Reading a nanobody interface one mutant at a time

The target is a ribosomal protein eL8/eL30/eS12/Gadd45 domain-containing protein, possibly just one domain of it: MTKDKVLRLIGLAMKAGKVVSGEFSVEKCIKSGKAKLVIVAADASENTKKKFEDKCKFYNVPILIYSTKEDLGIALGKGLRSSMTLTEDGFKNAILKITEE

The starting binder is a nanobody: EVQLVESGGGLVQPGGSLRLSCAASGRTSSIGYMAWFRQAPGQEREFVAGIRLEDGRTLYADSVRGRFTNSRDNSKNTLYLQMNSLRAEDTAVYYCAAELRVFVRKLRLPSSYDYWGQGTLVTVSS

Predicted structure:
Amino acid sequence: MTKDKVLRLIGLAMKAGKVVSGEFSVEKCIKSGKAKLVIVAADASENTKKKFEDKCKFYNVPILIYSTKEDLGIALGKGLRSSMTLTEDGFKNAILKITEE
Amino acid sequence: EVQLVESGGGLVQPGGSLRLSCAASGRTSSIGYMAWFRQAPGQEREFVAGIRLEDGRTLYADSVRGRFTNSRDNSKNTLYLQMNSLRAEDTAVYYCAAELRVFVRKLRLPSSYDYWGQGTLVTVSS
């Protein structure tokens, strides 16, 4: 069980069906307005980070660079994941409250 | 695309008060975070106070908590820092910083902010 509160919240959101992961699926959510908070692993490539930062800026979707591909994958119950998005404001707001400190 | 101009610095005696202002202009509707940092000679820039504009959540450095208060005037896109009970150790150049709403960042880190003002000098001395 991770001690990282953000990763624990991500796991809870996944169990609640409020997470989409994978670069294509996350891009689709950003464009359609379903993405509430995009999270990109800090060890993702610079090209990946730039792509998501540019898209999130264009579509006005909050983006957080956080954690690693390995730890995000573990929190989601999947293999390595460079990107994900929360699809519900409640989980978004809970995560934002923790990361801004 | 975002410009910040600080004002209100000056010379004040220990125990006195000053109110700093930071006027934001440009694409101000995109700003999500604002903060005050300060830098004394020979030291690194340090966090003083920060605010998340969406919900007004404010954080303070331990050294200023209880003496300094952030506030803002949304109609003028202006951030204020009310500094009371000033001490010699508060002497520094004070900088206003801002970051866009879309980039979620830690409020206390200088690296969280892409936009910076030129600074205003506060001197606390007898």
């Amino acid at each position: 069980m991770t001690k990282d509160k953000v990763l624990r919240l991500i796991g809870l959101a996944m169990k609640a069906g409020k997470v989409v992961s994978g670069e294509f699926s996350v891009e689709k959510c950003i464009k359609s307005g379903k993405a509430k908070l995009v999270i990109v692993a800090a060890d993702a490539s610079e090209n990946t980070k730039k792509k998501f930062e540019d898209k999130c800026k264009f579509y006005n979707v909050p983006i957080l660079i956080y954690s690693t591909k390995e730890d995000l994958g573990i929190a989601l119950g999947k293999g390595l994941r460079s990107s994900m998005t929360l699809t519900e404001d409640g989980f978004k707001n809970a995560i934002l409250k923790i990361t801004e400190e | 695309e975002v410009q910040l101009v600080e004002s209100g610095g000056g010379l004040v005696q220990p125990g006195g008060s000053l109110r700093l202002s930071c006027a934001a202009s440009g694409r101000t509707s995109s700003i999500g975070y604002m903060a005050w940092f300060r830098q004394a000679p020979g030291q690194e820039r340090e966090f003083v106070a920060g605010i998340r504009l969406e919900d007004g959540r404010t954080l303070y450095a331990d050294s200023v908590r209880g003496r300094f208060t952030n506030s803002r005037d949304n109609s003028k896109n202006t951030l204020y820092l009310q500094m009371n009970s000033l001490r010699a150790e508060d002497t520094a150049v004070y900088y206003c910083a801002a970051e866009l709403r879309v980039f979620v960042r830690k409020l206390r880190l200088p690296s969280s902010y892409d936009y910076w003002g030129q600074g205003t000098l506060v001197t606390v001395s007898s």

Numbering runs sequentially along each chain, not by an antibody scheme. Every structure here, and every gain, loss or tie, is estimated by computation rather than measured.

The site includes the target's strand residues Leu37, Ile63 and Leu64, flanked by helix residues Glu53, Cys56 and Lys57 and by a helical stretch from Leu96 to Glu100. The binder's CDR3 lies along the strand, with Val102 and Val104 hydrogen bonding backbone to backbone with target Ile63. CDR2 arginines form salt bridges to target Glu100 and Glu101. Each mutant is compared with the working design, the best so far.

What does R52E, a charge reversal in CDR2, do?

Result: It scores far below the working design. Binder Arg52 forms a salt bridge with target Glu100, whereas the mutant cannot be placed reliably. Two facing carboxylates probably repel.

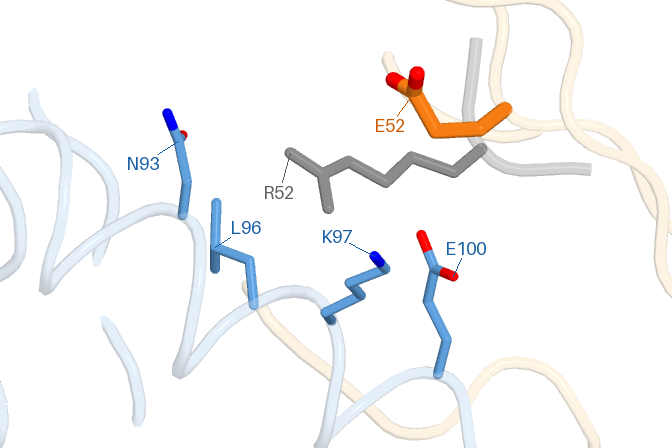
R52E near target Lys97 and Glu100, with the old side chain gray, the new one orange and target residues blue. Each close-up shows one of several predicted models, with close polar atoms joined by dashes; some don't hold up in repeat predictions, and the text doesn't count them.

How does R57F, also in CDR2, fare?

Result: Predicted binding is greatly reduced. Binder Arg57 pairs with target Glu101; with phenylalanine, the model settles on no dependable arrangement. A bulky, nonpolar ring may suit this charged patch poorly.

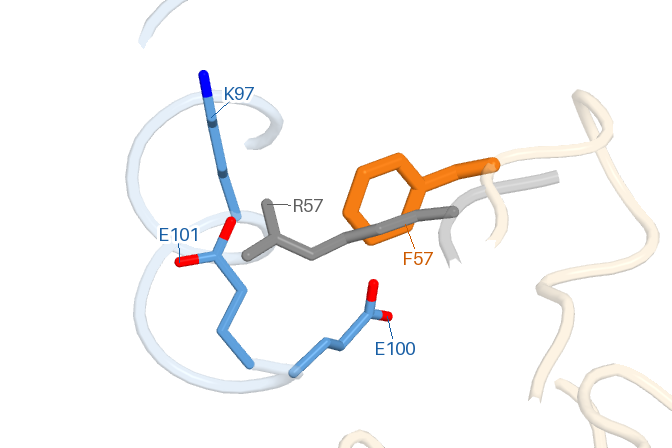
R57F with target Lys97, Glu100 and Glu101.

What follows from L100E in CDR3?

Result: The swap is expected to hurt. Binder Leu100 only grazes target Lys57, and glutamate makes a salt bridge to it. That contact does not explain the decline, but it shows that a new ion pair need not improve a design.

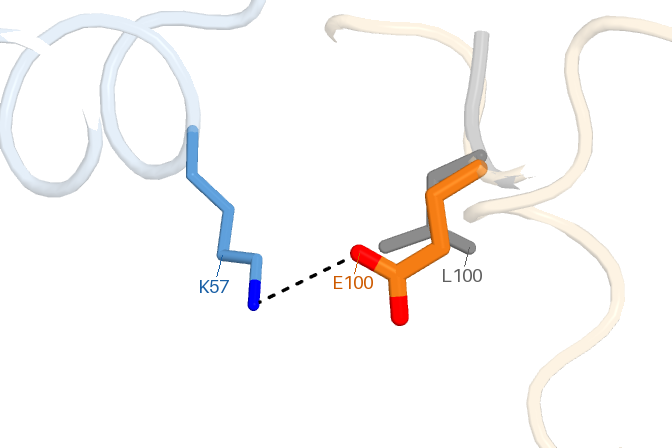
L100E beside target Lys57.

What about two CDR3 swaps together, R101K+L107W?

Result: The pair scores above the working design and is carried forward. Binder position 101 goes from no steady contact to brushing target Asn60. At 107, leucine rests against target Glu100 and bonds to its backbone; tryptophan shifts that bond to Thr99 and lies against both. Binder Arg57 and Leu59 now meet Glu100, while Tyr33 leaves it and Arg57 loses its bridge to Glu101. Neither swap can be credited alone.

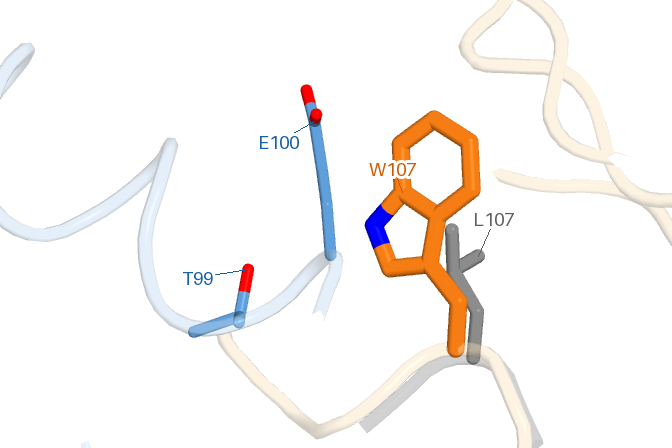
L107W with target Thr99 and Glu100.

What happens when W107V puts a small residue at the same position?

Result: Predicted binding is improved, and this becomes the working design. Valine keeps the backbone bond to target Thr99 and the contact with Glu100, though it no longer rests on Thr99. Binder Val104 gains target Leu37, and Val102 trades Asn60 and Val61 for Cys56. The smaller side chain may let CDR3 seat better along the strand.

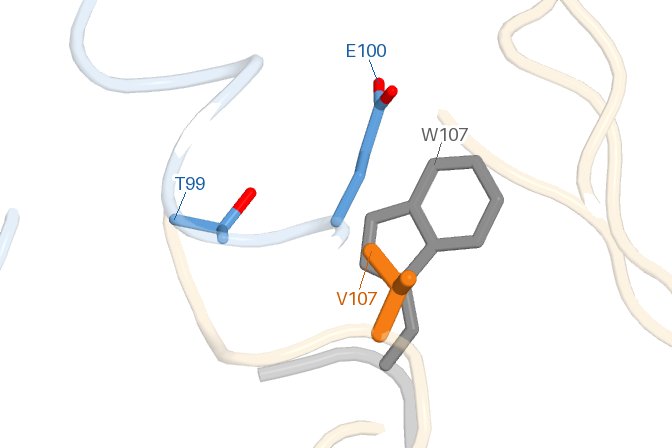
W107V with target Thr99 and Glu100.

How does the neighboring swap K106D turn out?

Result: It is far inferior by the score. Binder Lys106 only skims target Thr99, yet the aspartate mutant has no trustworthy placement. Direct contacts explain little, although a negative charge may be unwelcome near the target's acidic end.

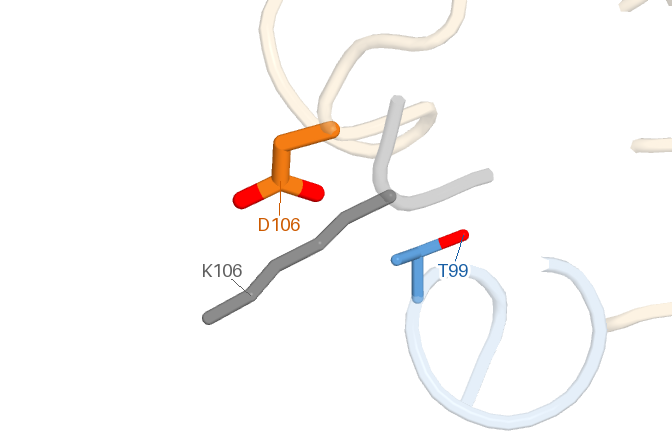
K106D near target Thr99.

What is the effect of R105N?

Result: This mutant scores far below the working design. Binder Arg105 has just a glancing contact with target Thr99, but with asparagine the complex becomes uncertain. Arginine's charge or length may matter beyond what it touches.

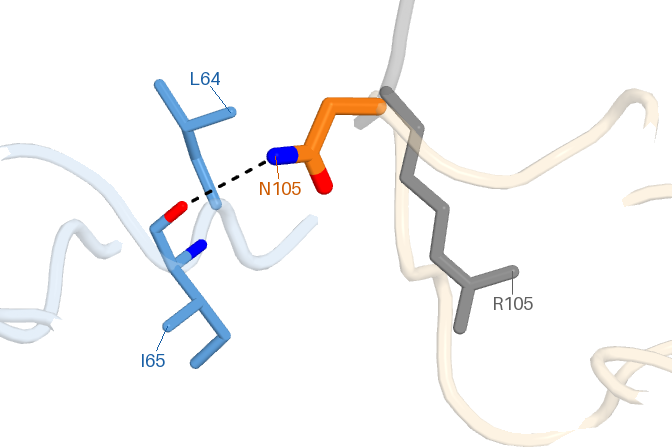
R105N with target Leu64 and Ile65.

What does V102D do where CDR3 meets the strand?

Result: It is expected to hurt badly. Binder Val102 nestles against target Cys56 and Lys57 while its backbone pairs with Ile63. The mutant yields no reliable model, plausibly because burying a carboxylate here costs it its water.

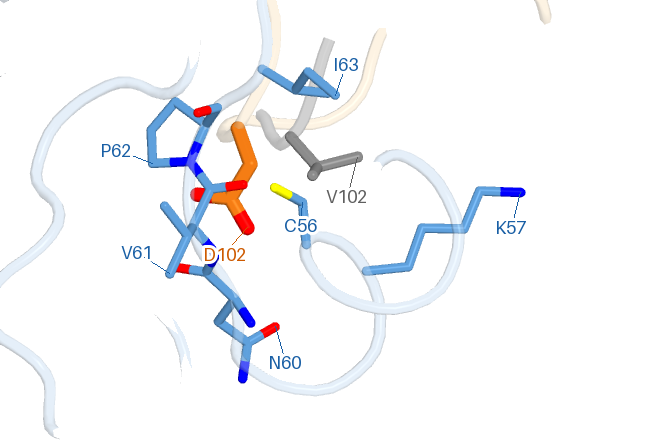
V102D, overlaid on the earlier design's pose, with target Cys56, Lys57 and Ile63.

How does R105K, one basic residue for another, compare?

Result: Predicted binding is essentially unchanged, and the working design keeps arginine. Lysine grazes target Thr99 just as lightly. Elsewhere, binder Glu54 gains a salt bridge to target Lys92 and Val102 reaches Asn60, while Val104 loses Leu37. A long, positive side chain may be what position 105 needs.

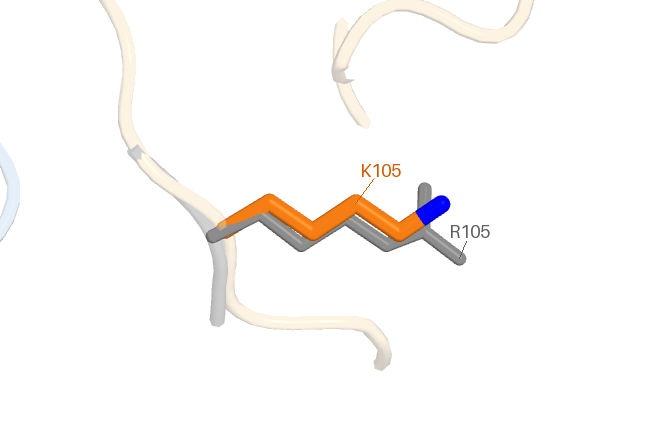
R105K, with no target residue close enough to draw.

And the branched, nonpolar alternative R105I?

Result: The score falls far below the working design's. Arginine's faint contact with target Thr99 becomes a backbone hydrogen bond, so the contacts do not account for the drop. Like asparagine, though, isoleucine removes the charge.

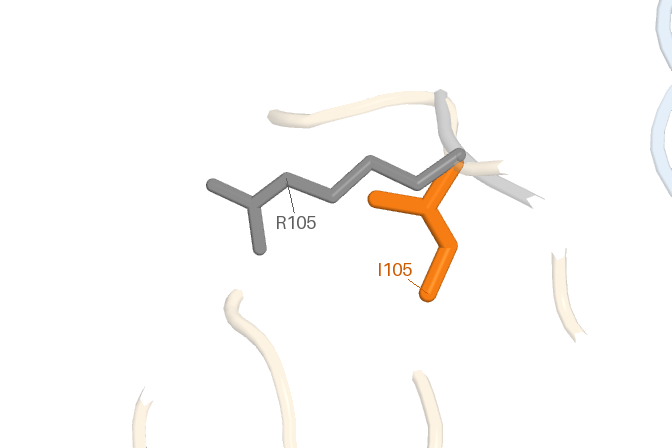
R105I, with no target residue within drawing range.

Back in CDR2, what comes of R57S?

Result: It scores about level with the working design and is not adopted. Binder Arg57 by now lies against target Lys97 and bridges to Glu100; serine merely brushes both. That salt bridge therefore seems dispensable. Phenylalanine's earlier penalty may reflect its bulk or nonpolar character, though it was tried in a different background.

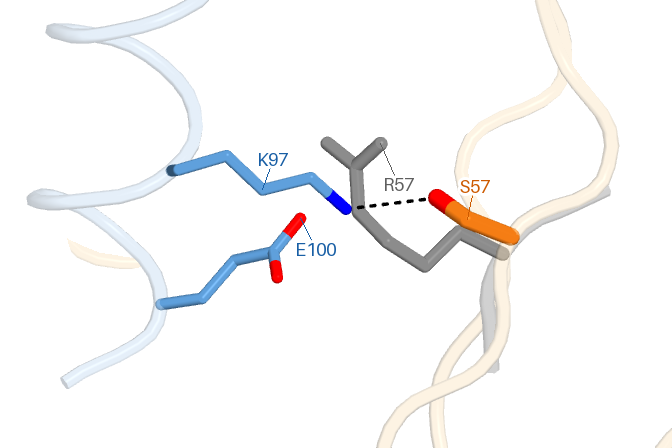
R57S with target Lys97 and Glu100.

What does F103R, from aromatic to basic, bring?

Result: Predicted binding is sharply reduced. Binder Phe103 covers target Glu53, Lys57 and Ile63, while arginine keeps only a slight touch on Ile63. Binder Val104 also loses Leu37, though Glu54 gains a bridge to target Lys92. Even with Glu53 nearby, a flat, nonpolar ring appears to suit this surface better than a positive charge.

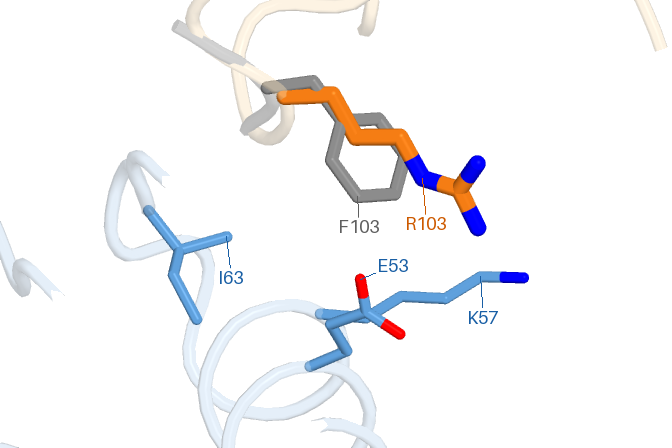
F103R with target Glu53, Lys57 and Ile63.

One residue along, how does V104S do?

Result: The mutant is far inferior by the score. Binder Val104 sits among target Leu37, Ile63, Leu64 and Leu96, and with serine no convincing complex emerges. Serine could offer the same backbone bonding to Ile63, so lost hydrophobic contact is the likelier cause.

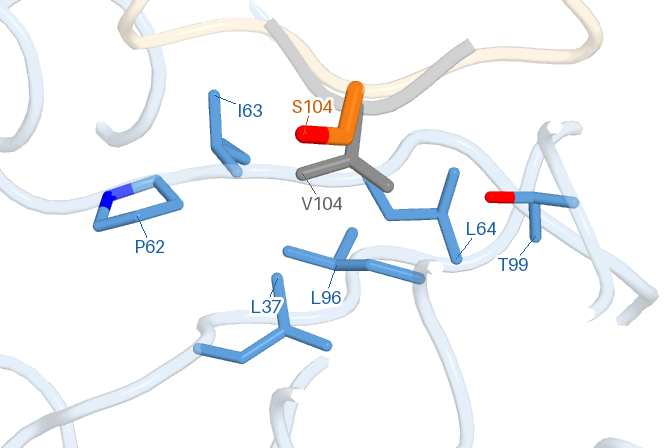
V104S with target Leu37, Ile63, Leu64 and Leu96.

What happens when R108G removes a CDR3 side chain?

Result: The swap is expected to hurt greatly. Binder Arg108 lightly touches target Glu100 and Glu101, and the glycine mutant cannot be positioned with confidence. Lost attraction to those acids, or a floppier loop, could be responsible.

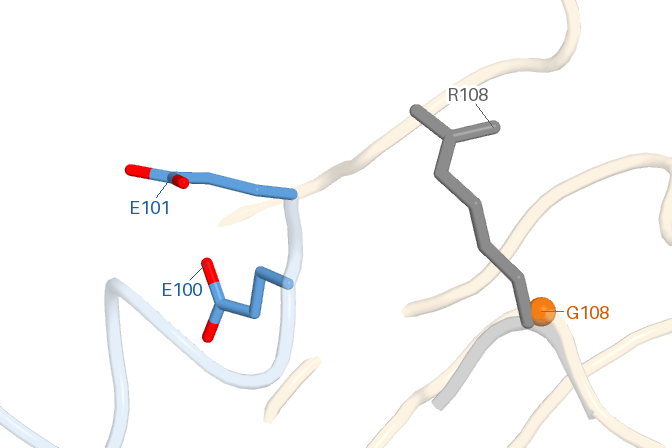
R108G, overlaid on the earlier design's pose, with target Glu100 and Glu101.

What about the double charge reversal K106D+R108E?

Result: It scores far below the working design. Light contacts from binder Lys106 to target Thr99, and from Arg108 to Glu100 and Glu101, give way to an unreliable model. Repulsion is plausible, but K106D alone already does great harm, so R108E's share is unknown.

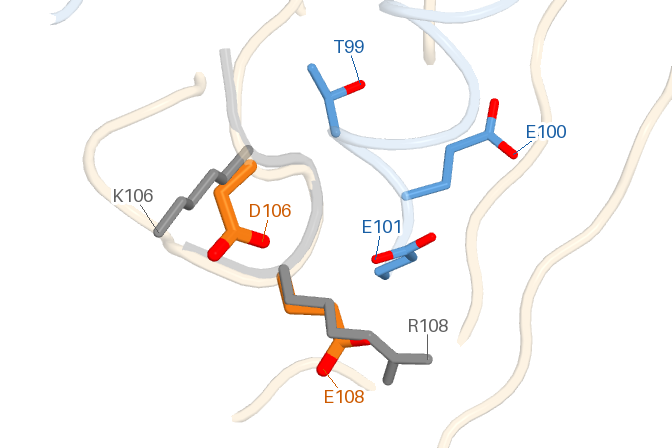
K106D+R108E, overlaid on the earlier design's pose, with target Thr99, Glu100 and Glu101.

How do the rings of F103Y+V104H fare?

Result: Predicted binding is much reduced. Binder Phe103 and Val104 both lie against target Ile63 and nearby residues, whereas the mutant's placement is doubtful. Histidine may be too large and polar for valine's niche, but tyrosine's effect cannot be separated out.

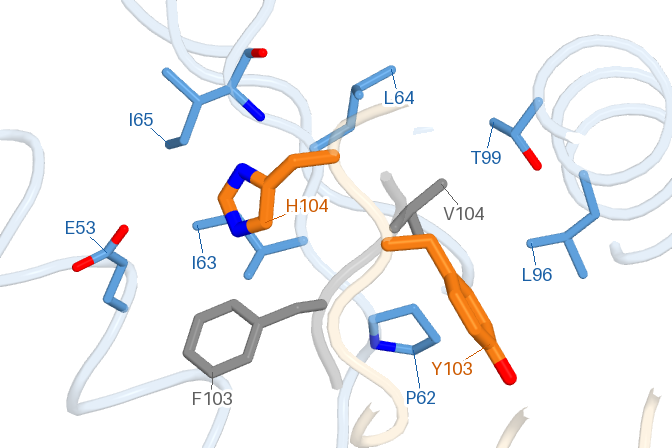
F103Y+V104H, overlaid on the earlier design's pose, with target Glu53, Ile63, Leu64 and Leu96.

What does V102I+V107L do, adding one carbon at each position?

Result: The pair is far inferior by the score. Binder Ile102 keeps the backbone bond to target Ile63 but exchanges Cys56 for Asn60 and Val61. Leu107 moves its backbone bond from target Thr99 back to Glu100. Binder Phe103 loses Lys57 and Val104 loses Leu37, while Tyr33 and Arg52 gain contact with Glu100. The loop seems to slip toward its starting arrangement, and either swap could be responsible.

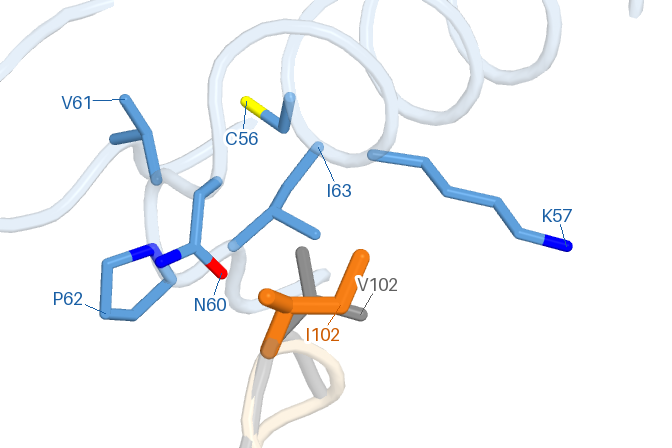
V102I with target Cys56, Asn60, Val61 and Ile63.

What is the outcome of the aromatic swap R105Y?

Result: It scores far below the working design. Tyrosine retains arginine's slight contact with target Thr99 and also skims Glu53, which does not explain the loss. All the neutral replacements at binder position 105 do poorly while lysine holds level, pointing to charge.

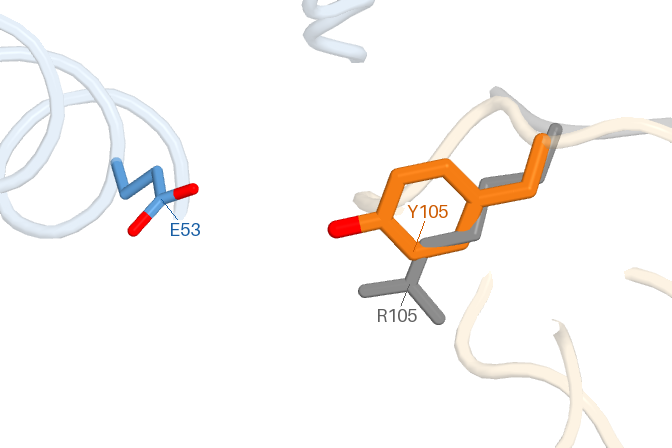
R105Y near target Glu53.

What does L59Q do in CDR2?

Result: It is expected to help, and it joins the working design. Binder Leu59 simply leans on target Glu100; glutamine keeps that contact and adds a hydrogen bond, as an amide beside a carboxylate readily can. Binder Val107 gains contact with Thr99 and Arg108 with Glu101. The gain comes despite Val102 and Phe103 leaving target Lys57, and binder Arg57 nearing the like charge of Lys97.

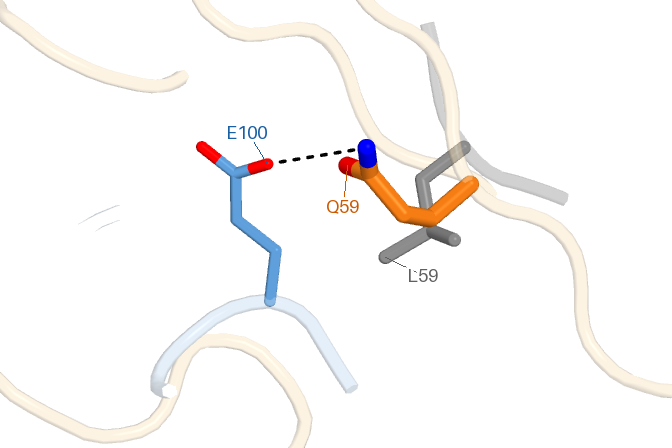
L59Q beside target Glu100.

The best design overall carries L59Q+R101K+L107V. It scores far above the start, and its interface is predicted with confidence.

Its sequence is: EVQLVESGGGLVQPGGSLRLSCAASGRTSSIGYMAWFRQAPGQEREFVAGIRLEDGRTQYADSVRGRFTNSRDNSKNTLYLQMNSLRAEDTAVYYCAAELKVFVRKVRLPSSYDYWGQGTLVTVSS

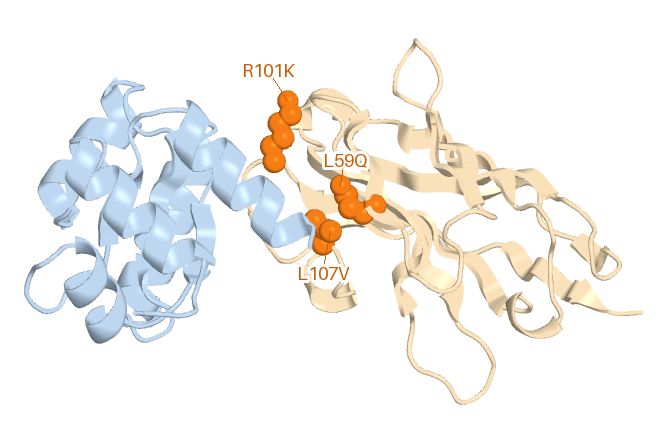
The final complex, with the target pale blue, the binder pale orange and side chains that differ from the start as orange spheres.

So what does this target want? The predictions favor a CDR3 whose backbone pairs with target Ile63 and whose side chains are nonpolar there: valine at binder position 102 against target Cys56, phenylalanine at 103 over Glu53 and Ile63, and valine at 104 among Leu37, Leu64 and Leu96. Compact valine is preferred at 107, where the backbone bonds to target Thr99.

Around target Glu100 and Glu101, they favor positive or hydrogen-bonding partners: binder Arg52, Gln59 and Arg108. Position 57 accepts arginine or serine. Binder position 105 does best with arginine or lysine, and Lys106 is worth keeping, although both positions make little direct contact.

The predictions argue against acids at binder positions 52, 100, 102 and 106, phenylalanine at 57, charged or polar replacements within 102 to 104, neutral residues at 105, glycine at 108, and enlarging 102 and 107 together.